The binder covers a surface of the putative bacterial N-acetyltransferase YjaB made up of helices, strands and the loops between them, with a mixture of aromatic, aliphatic and charged side chains. All structures and mutational effects described here come from computed models of the interface, not from experiment.

Target sequence: MNTRRAVPADRDVLFDIWLRSVRATHDFVSMEDMQSFIPLVKDYLASSEPEFWVVCSGDGAVMGFMGLSGSKMEALFLAPEFQGRGAGRQLVQHARNLRGELTTDVNEQNHAARRFYEGCGFVVDGRSELDDTGRPYPLLHMRLRNDRRSHDQQPPDA

The starting design, a 77-residue minibinder: SEEEYARRFRALYRRLQALRDRLSAEDRKLVEDVREMMEQLASGEMPSPAKVFPSREQFAKLLVIALEGALRRVRAQ

Modelled complex:
């Protein structure tokens, strides 16, 4: 598996991955709502605000992608046929190599996203009972730390 | 923050309404669709799109990006 920056030529496959991933995990979303999301996601994937990175198989197939805004991981989607192969872990590892510590915010009710990030080594280190607008949608603040057991500053010669 | 994105959204929406006659039919629909989504988010409803994204703040960011896209397209004409 190999990780690289997304390029404009990837946008169609990234959109396809998003759509298939959402349909596989969110079958309660109506067809009308899905149609309204299509242009939003296309503008998101064409934007420059997050850095988009892709993970590719050995034969060059795009397996999934992530969006990074500074140290914050704000998107992570895998094609359904590539789940369970470590592609998500490789994207998280790559983001950690780029940014050091990582953060993400997850609605407490989004149990699948929480389980995924916990499986990658993220821990909950905070909780907001109300969201930024004062509504009762608790956010879990999650962080991927470099070293939980290091208590001494060792020189970086190891 | 969601509040910061909501403020940016309102400013962008006002600008796009002033340019309404120059928007494509697709972008007029997009602008109105995202306005409805932002109103649902602000009213405390949990629209289906918000359940697909990890947080309400990230969803609000997505709506801002959509208006920025429409603004870029109308300015390029």
């Amino acid at each position: 598996m190999n990780t690289r920056r997304a390029v404009p030529a990837d946008r169609d496959v990234l959109f396809d991955i998003w759509l298939r991933s959402v349909r596989a995990t969110h079958d309660f979303v109506s067809m009308e709502d899905m149609q309204s999301f299509i242009p939003l996601v296309k503008d998101y994937l064409a934007s420059s605000e997050p850095e988009f990175w892709v993970v590719c198989s050995g034969d060059g197939a795009v397996m999934g992608f992530m969006g990074l805004s500074g140290s914050k991981m704000e998107a992570l989607f895998l094609a359904p046929e590539f789940q369970g192969r470590g592609a998500g872990r490789q994207l998280v590892q790559h983001a950690r190599n780029l940014r050091g510590e990582l953060t993400t915010d997850v609605n407490e009710q989004n149990h699948a996203a929480r389980r995924f990030y916990e499986g990658c080594g993220f821990v909950v280190d905070g909780r907001s009972e109300l969201d930024d607008t004062g509504r009762p949608y608790p956010l879990l603040h999650m962080r991927l730390r470099n070293d939980r057991r290091s208590h001494d500053q060792q020189p970086p010669d190891a | 923050s969601e509040e910061e994105y909501a403020r940016r959204f309102r400013a962008l929406y006002r600008r796009l309404q002033a340019l309404r006659d120059r928007l494509s039919a697709e972008d007029r629909k997009l602008v109105e669709d995202v306005r409805e989504m932002m109103e649902q988010l602000a009213s405390g409803e949990m629209p289906s799109p918000a359940k697909v994204f990890p947080s309400r703040e990230q969803f609000a960011k997505l709506l801002v990006i959509a208006l920025e896209g429409a603004l870029r397209r109308v300015r390029a004409q």

Each design is made from, and compared with, the baseline, the best binder up to that point. Mutations are always in the binder.

Design 1, Leu41Glu, is inferior to the starting sequence by the score. Leu41, in helix 2, has no stable contact with the target, and the glutamate variant cannot be placed reliably, so the contacts do not explain the loss. The baseline is unchanged.

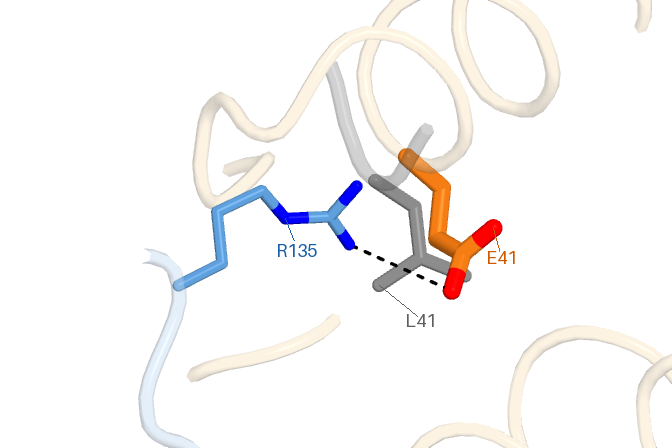
Leu41Glu near target Arg135, with the old side chain in gray, the new one in orange and target residues in blue, as in all close-ups. Only one of the repeated predictions is pictured each time, with dashes for its possible hydrogen bonds; the text follows the consensus of the predictions, so the two can differ.

With Ile65Val, design 2, predicted affinity falls. Ile65, in helix 4, lies against target Asp43, Tyr44 and Ser47, whereas the variant has no well-defined binding mode. Valine is one carbon shorter and may fill this site less completely. Isoleucine stays.

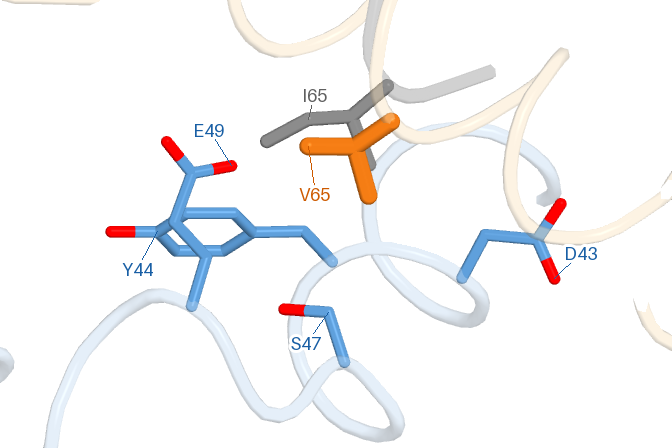
Ile65Val with target Asp43, Tyr44, Ser47 and Glu49.

Design 3 carries Met46Val and comes out ahead in the prediction. Both side chains at this loop position rest on target Tyr137, so the contacts offer no clear reason, although valine may provide similar packing with less flexibility to lose. This design becomes the baseline.

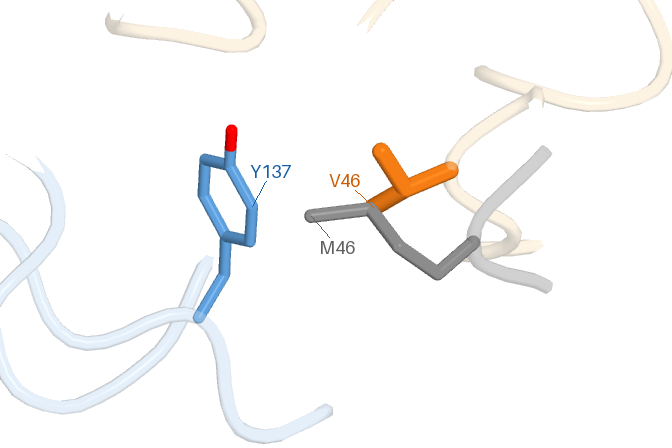
Met46Val beside target Tyr137.

Ile65Lys, design 4, is expected to reduce affinity greatly and is discarded. A long, charged side chain replaces the isoleucine that covers target Asp43, Tyr44 and Ser47, and the position of the binder becomes uncertain. Despite the nearby acidic residues, the site seems to need compact nonpolar packing more than a positive charge.

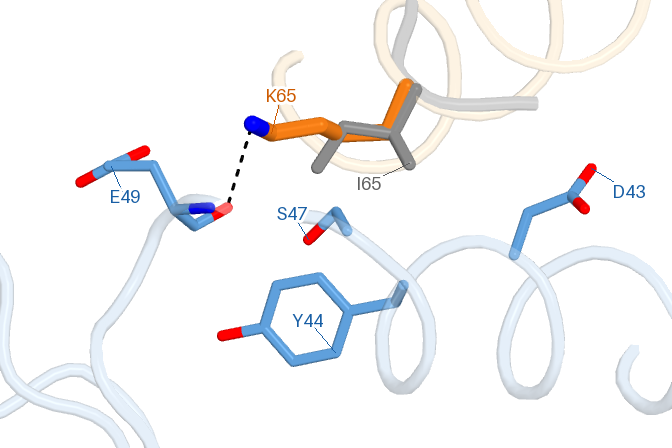
Ile65Lys with target Asp43, Tyr44, Ser47 and Glu49.

Design 5 combines Pro49Leu+Glu68Arg, and predicted affinity rises. In helix 3, leucine keeps the proline's contact with target Phe37 and also reaches target Asp33. In helix 4, Glu68 sits close to the like-charged Glu49 of the target, and arginine turns this likely repulsion into a salt bridge. Binder Gln58 gains a hydrogen bond to target Glu74, while binder Ile65 trades target Ser47 for Glu49. Either mutation could account for the gain, and both are carried forward.

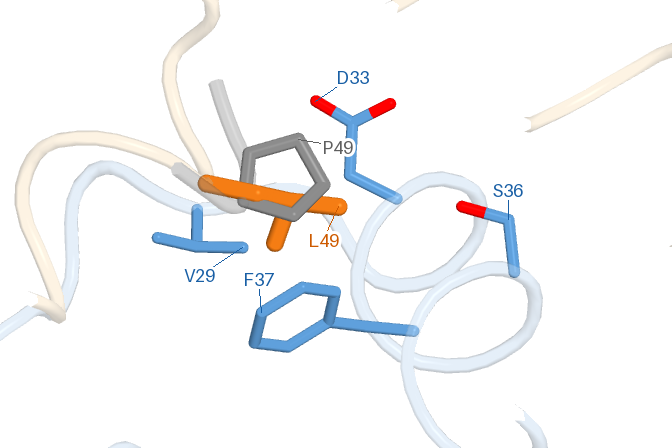
Pro49Leu with target Val29, Asp33, Ser36 and Phe37.

Arg73Ala puts design 6 far behind in the prediction. Arg73, in helix 4, forms a salt bridge with target Asp43 that alanine cannot make, and the variant has no dependable placement. The charge pair probably helps to anchor this end of the helix, and the arginine is retained.

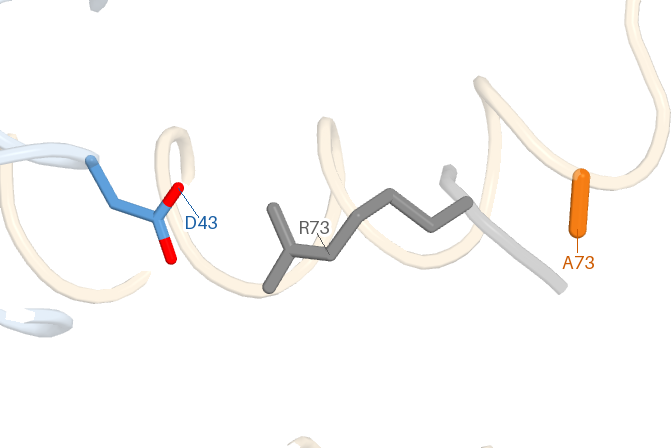
Arg73Ala near target Asp43, with the variant superimposed on the baseline's pose.

For design 7, Ser55His, predicted affinity drops sharply. The loop residue Ser55 only grazes target Asp105, Asn107 and Leu139. Histidine packs against Asp105 and Leu139, and new contacts appear from binder Val52 to target Trp18 and from binder Gln58 to the backbone of target Glu74. However, the main-chain hydrogen bond between binder Pro54 and target Asn107 is lost, as is a like-charge approach of binder Glu57 to target Asp105. The larger side chain appears to push the loop off the target strand, at a cost the added contacts do not repay. Serine stays.

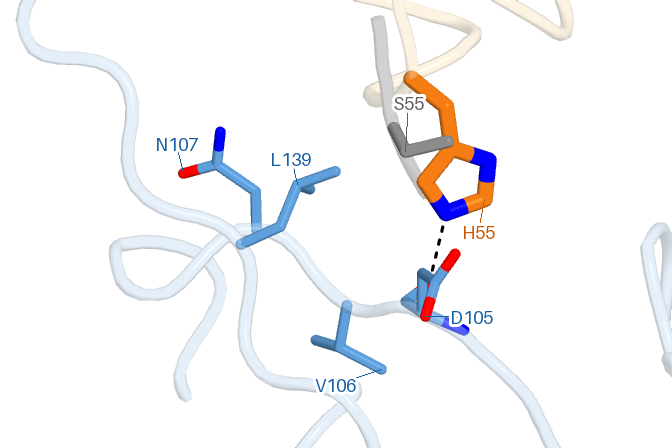
Ser55His with target Asp105, Val106, Asn107 and Leu139.

Design 8, Leu49Tyr+Phe53Leu, is much inferior by the score and is set aside. In the baseline, Leu49 touches target Asp33 and Phe37, and the loop residue Phe53 also leans on Phe37. The variant cannot be positioned with confidence. Tyrosine may be too bulky, or leucine a poor substitute for the aromatic ring, but the two effects cannot be separated.

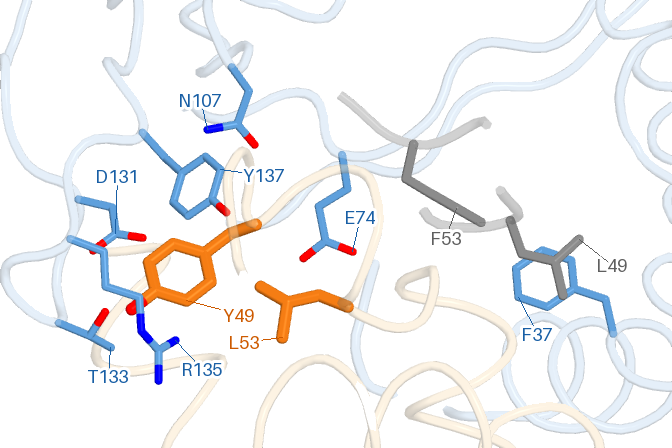
Leu49Tyr+Phe53Leu superimposed on the baseline's pose, with target residues including Phe37, Glu74, Asn107 and Tyr137.

Phe53Asn+Arg56Glu, design 9, is expected to reduce affinity severely, leaving the baseline as it is. Asparagine removes the ring that meets target Phe37. Arg56, in helix 4, forms a salt bridge with target Asp131, packs on Tyr137 and bonds through its backbone to Asn107, though it also lies near the like-charged Arg135. No reliable complex emerges for the variant. The lost nonpolar surface and an acid placed near Asp131 are both plausible causes.

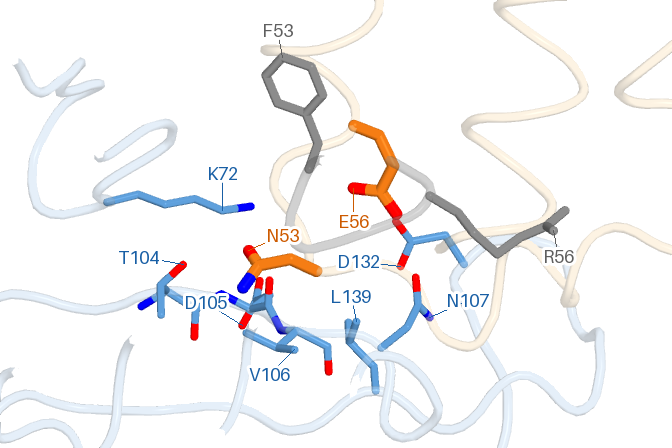
Phe53Asn+Arg56Glu superimposed on the baseline's pose, with target residues including Lys72, Asp105, Asn107 and Asp132.

Design 10, Arg56Tyr+Leu62Val, is superior by the score. Tyr56 gives up the salt bridge to target Asp131 but avoids the charge conflict with Arg135. It keeps the backbone bond to target Asn107 and the packing on Tyr137, and adds packing on Asn107 and a hydrogen bond to Gln109. Further along helix 4, valine retains the leucine's contact with target Tyr44 but not with Leu40. Binder Val52 now reaches target Trp18, and binder Ile65 leaves target Asp43. The salt bridge is evidently dispensable here, although neither mutation can be credited alone. Both enter the baseline.

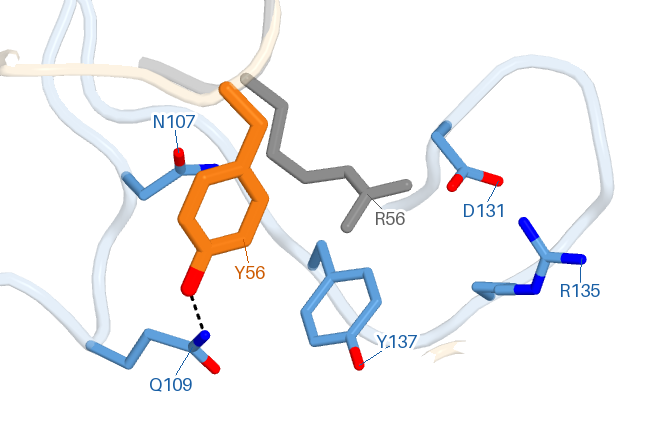
Arg56Tyr with target Asn107, Gln109, Asp131, Arg135 and Tyr137.

Predicted affinity falls steeply in design 11, Phe53Asp, which is not kept. In this baseline Phe53 makes a backbone hydrogen bond to target Asn110, and in earlier models its ring lies on target Phe37. With aspartate the binding mode is unresolved. Since any residue offers a backbone, the loss suggests that the large nonpolar side chain supports the loop or its packing, in keeping with designs 8 and 9.

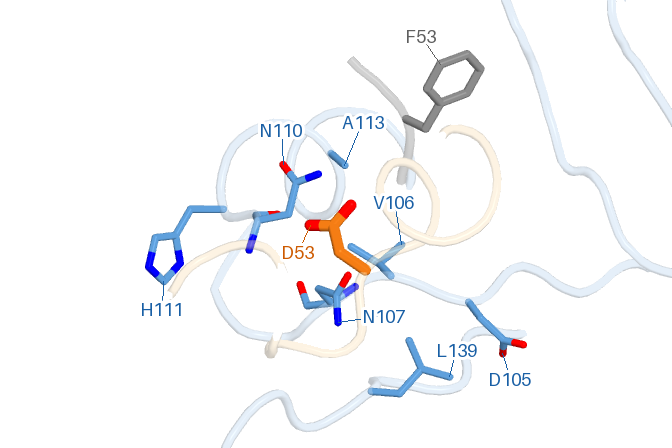
Phe53Asp superimposed on the baseline's pose, with target residues including Asp105, Asn107, Asn110 and Ala113.

Design 12, Ser55Gln, comes out far behind in the prediction. Serine makes only glancing contact with target Asp105, Asn107 and Leu139, and the glutamine variant finds no convincing position. Together with the histidine result, this implies that there is little room here, and Ser55 is retained.

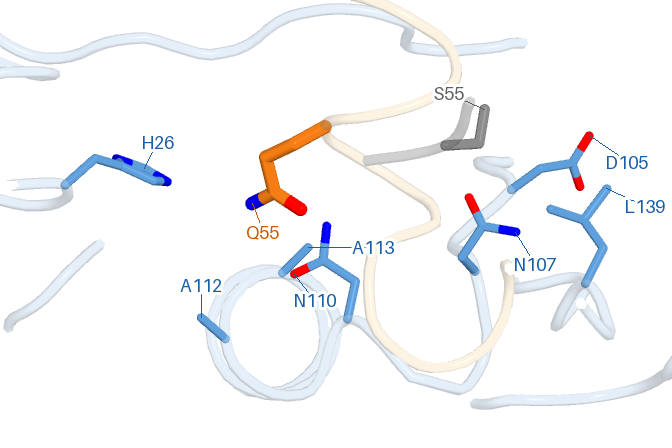
Ser55Gln superimposed on the baseline's pose, with target residues including Asp105, Asn107, Asn110 and Leu139.

Ser43Asp+Pro54Arg, design 13, is expected to reduce affinity by a wide margin. Ser43, in helix 2, just brushes target Arg135. Pro54 is more deeply engaged, packing on target Tyr117 and making backbone hydrogen bonds to Asn107 and Asn110. The variant's placement is uncertain. Proline may hold the loop in shape for these bonds, but an effect of Asp43 in the binder cannot be excluded. Neither mutation is adopted.

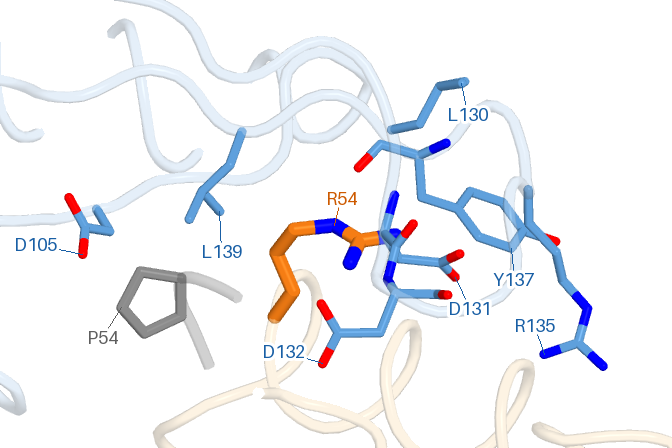
Pro54Arg superimposed on the baseline's pose, with target residues including Asp105, Asp131, Arg135 and Tyr137.

Design 14, Tyr56Ser+Arg68Asn, is inferior by the score and is dropped. Serine loses the tyrosine's contacts with target Asn107, Gln109 and Tyr137 and merely skims Arg135. Asparagine scarcely reaches target Glu49 and cannot form the salt bridge. Binder Ile65 regains target Ser47, but this apparently does not make up for the two shortened side chains, whose separate costs are unknown.

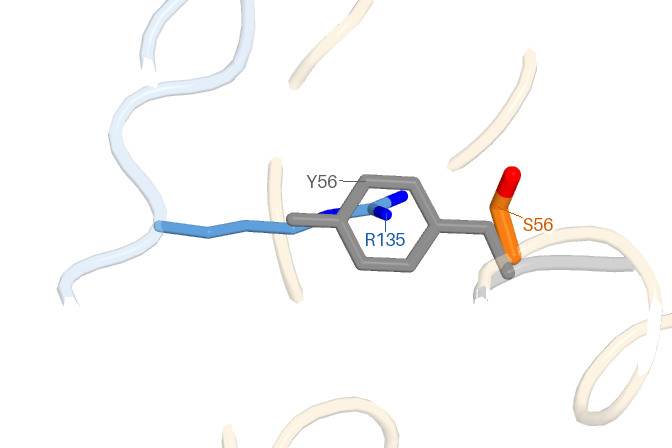
Tyr56Ser near target Arg135, with the baseline binder superimposed on the new pose.

Lys51Trp, design 15, is expected to enhance affinity. Lys51, in helix 3, packs on target Phe28 and makes a backbone hydrogen bond to His26. Tryptophan preserves both, adds packing on target Gln109 and Asn110, and gains a backbone bond to Asn110. Its broad ring probably helps by spanning two target loops. Binder Lys29 also acquires a hydrogen bond to target Ser36. This design is the new baseline.

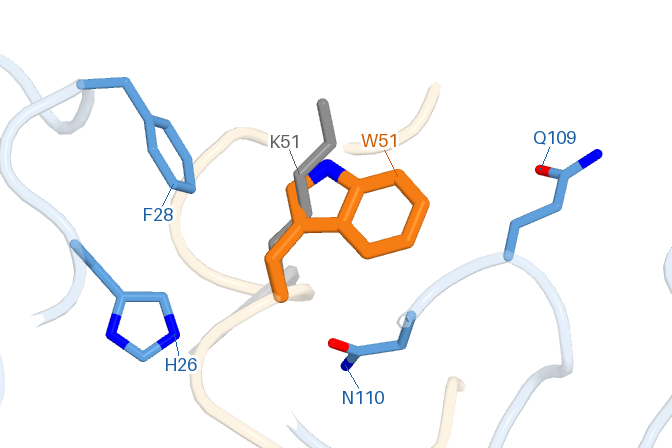
Lys51Trp with target His26, Phe28, Gln109 and Asn110.

With Ile65Phe, design 16, predicted affinity falls markedly. Phenylalanine keeps the isoleucine's contacts with target Tyr44 and Glu49 and adds Ser47, but the bond from binder Lys29 to target Ser36 disappears. The ring may be too large to fit without shifting the binder. Given the valine and lysine results, the site appears selective for shape as well as nonpolar character, and isoleucine is kept.

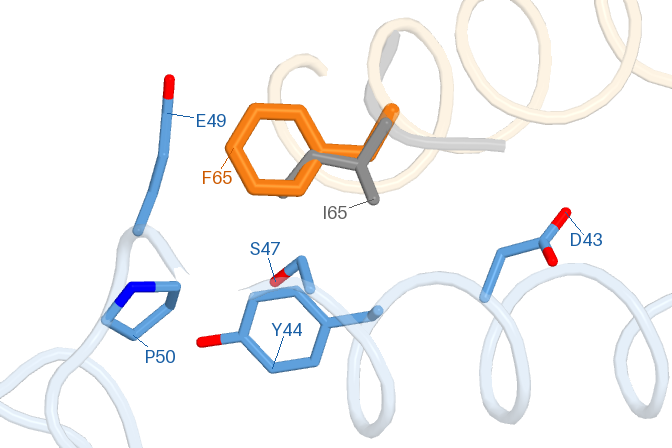
Ile65Phe with target Asp43, Tyr44, Ser47, Glu49 and Pro50.

The best binder overall is design 15, which carries Met46Val+Pro49Leu+Lys51Trp+Arg56Tyr+Leu62Val+Glu68Arg. It is far superior to the starting design by the score, and its interface is modelled with confidence.

Final sequence: SEEEYARRFRALYRRLQALRDRLSAEDRKLVEDVREMMEQLASGEVPSLAWVFPSYEQFAKVLVIALRGALRRVRAQ

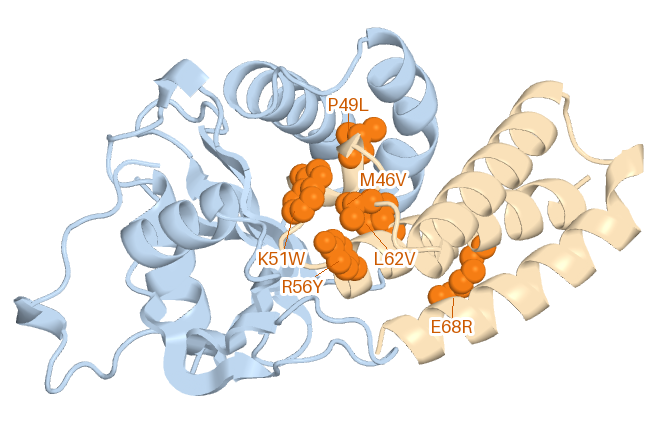
The whole final complex, with the target in pale blue, the binder in pale orange and the side chains that differ from the start as orange spheres.

For this target, the predictions favor a nonpolar center flanked by complementary charges. Binder Met37, Leu49, Phe53, Phe59 and Val62 gather around target Phe37, binder Val52 reaches target Trp18, and binder Ile65 fits against target Tyr44. Large aromatic residues suit the target's loops, with binder Trp51 between Phe28 and Asn110 and binder Tyr56 on Asn107 and Tyr137. The binder loop favors Phe53, Pro54 and a small residue at 55, which probably preserve its backbone bonds to target Asn107 and Asn110. On helix 4, arginines at 68 and 73 pair with target Glu49 and Asp43, respectively, although only Arg73 is tested in isolation.

The predictions disfavor an acid at binder position 41 or 53, a bulkier residue at 55, removal of the arginine at 73, and shorter, charged or aromatic replacements for Ile65. Added contacts alone do not ensure a predicted gain, particularly when hydrogen bonds are lost elsewhere.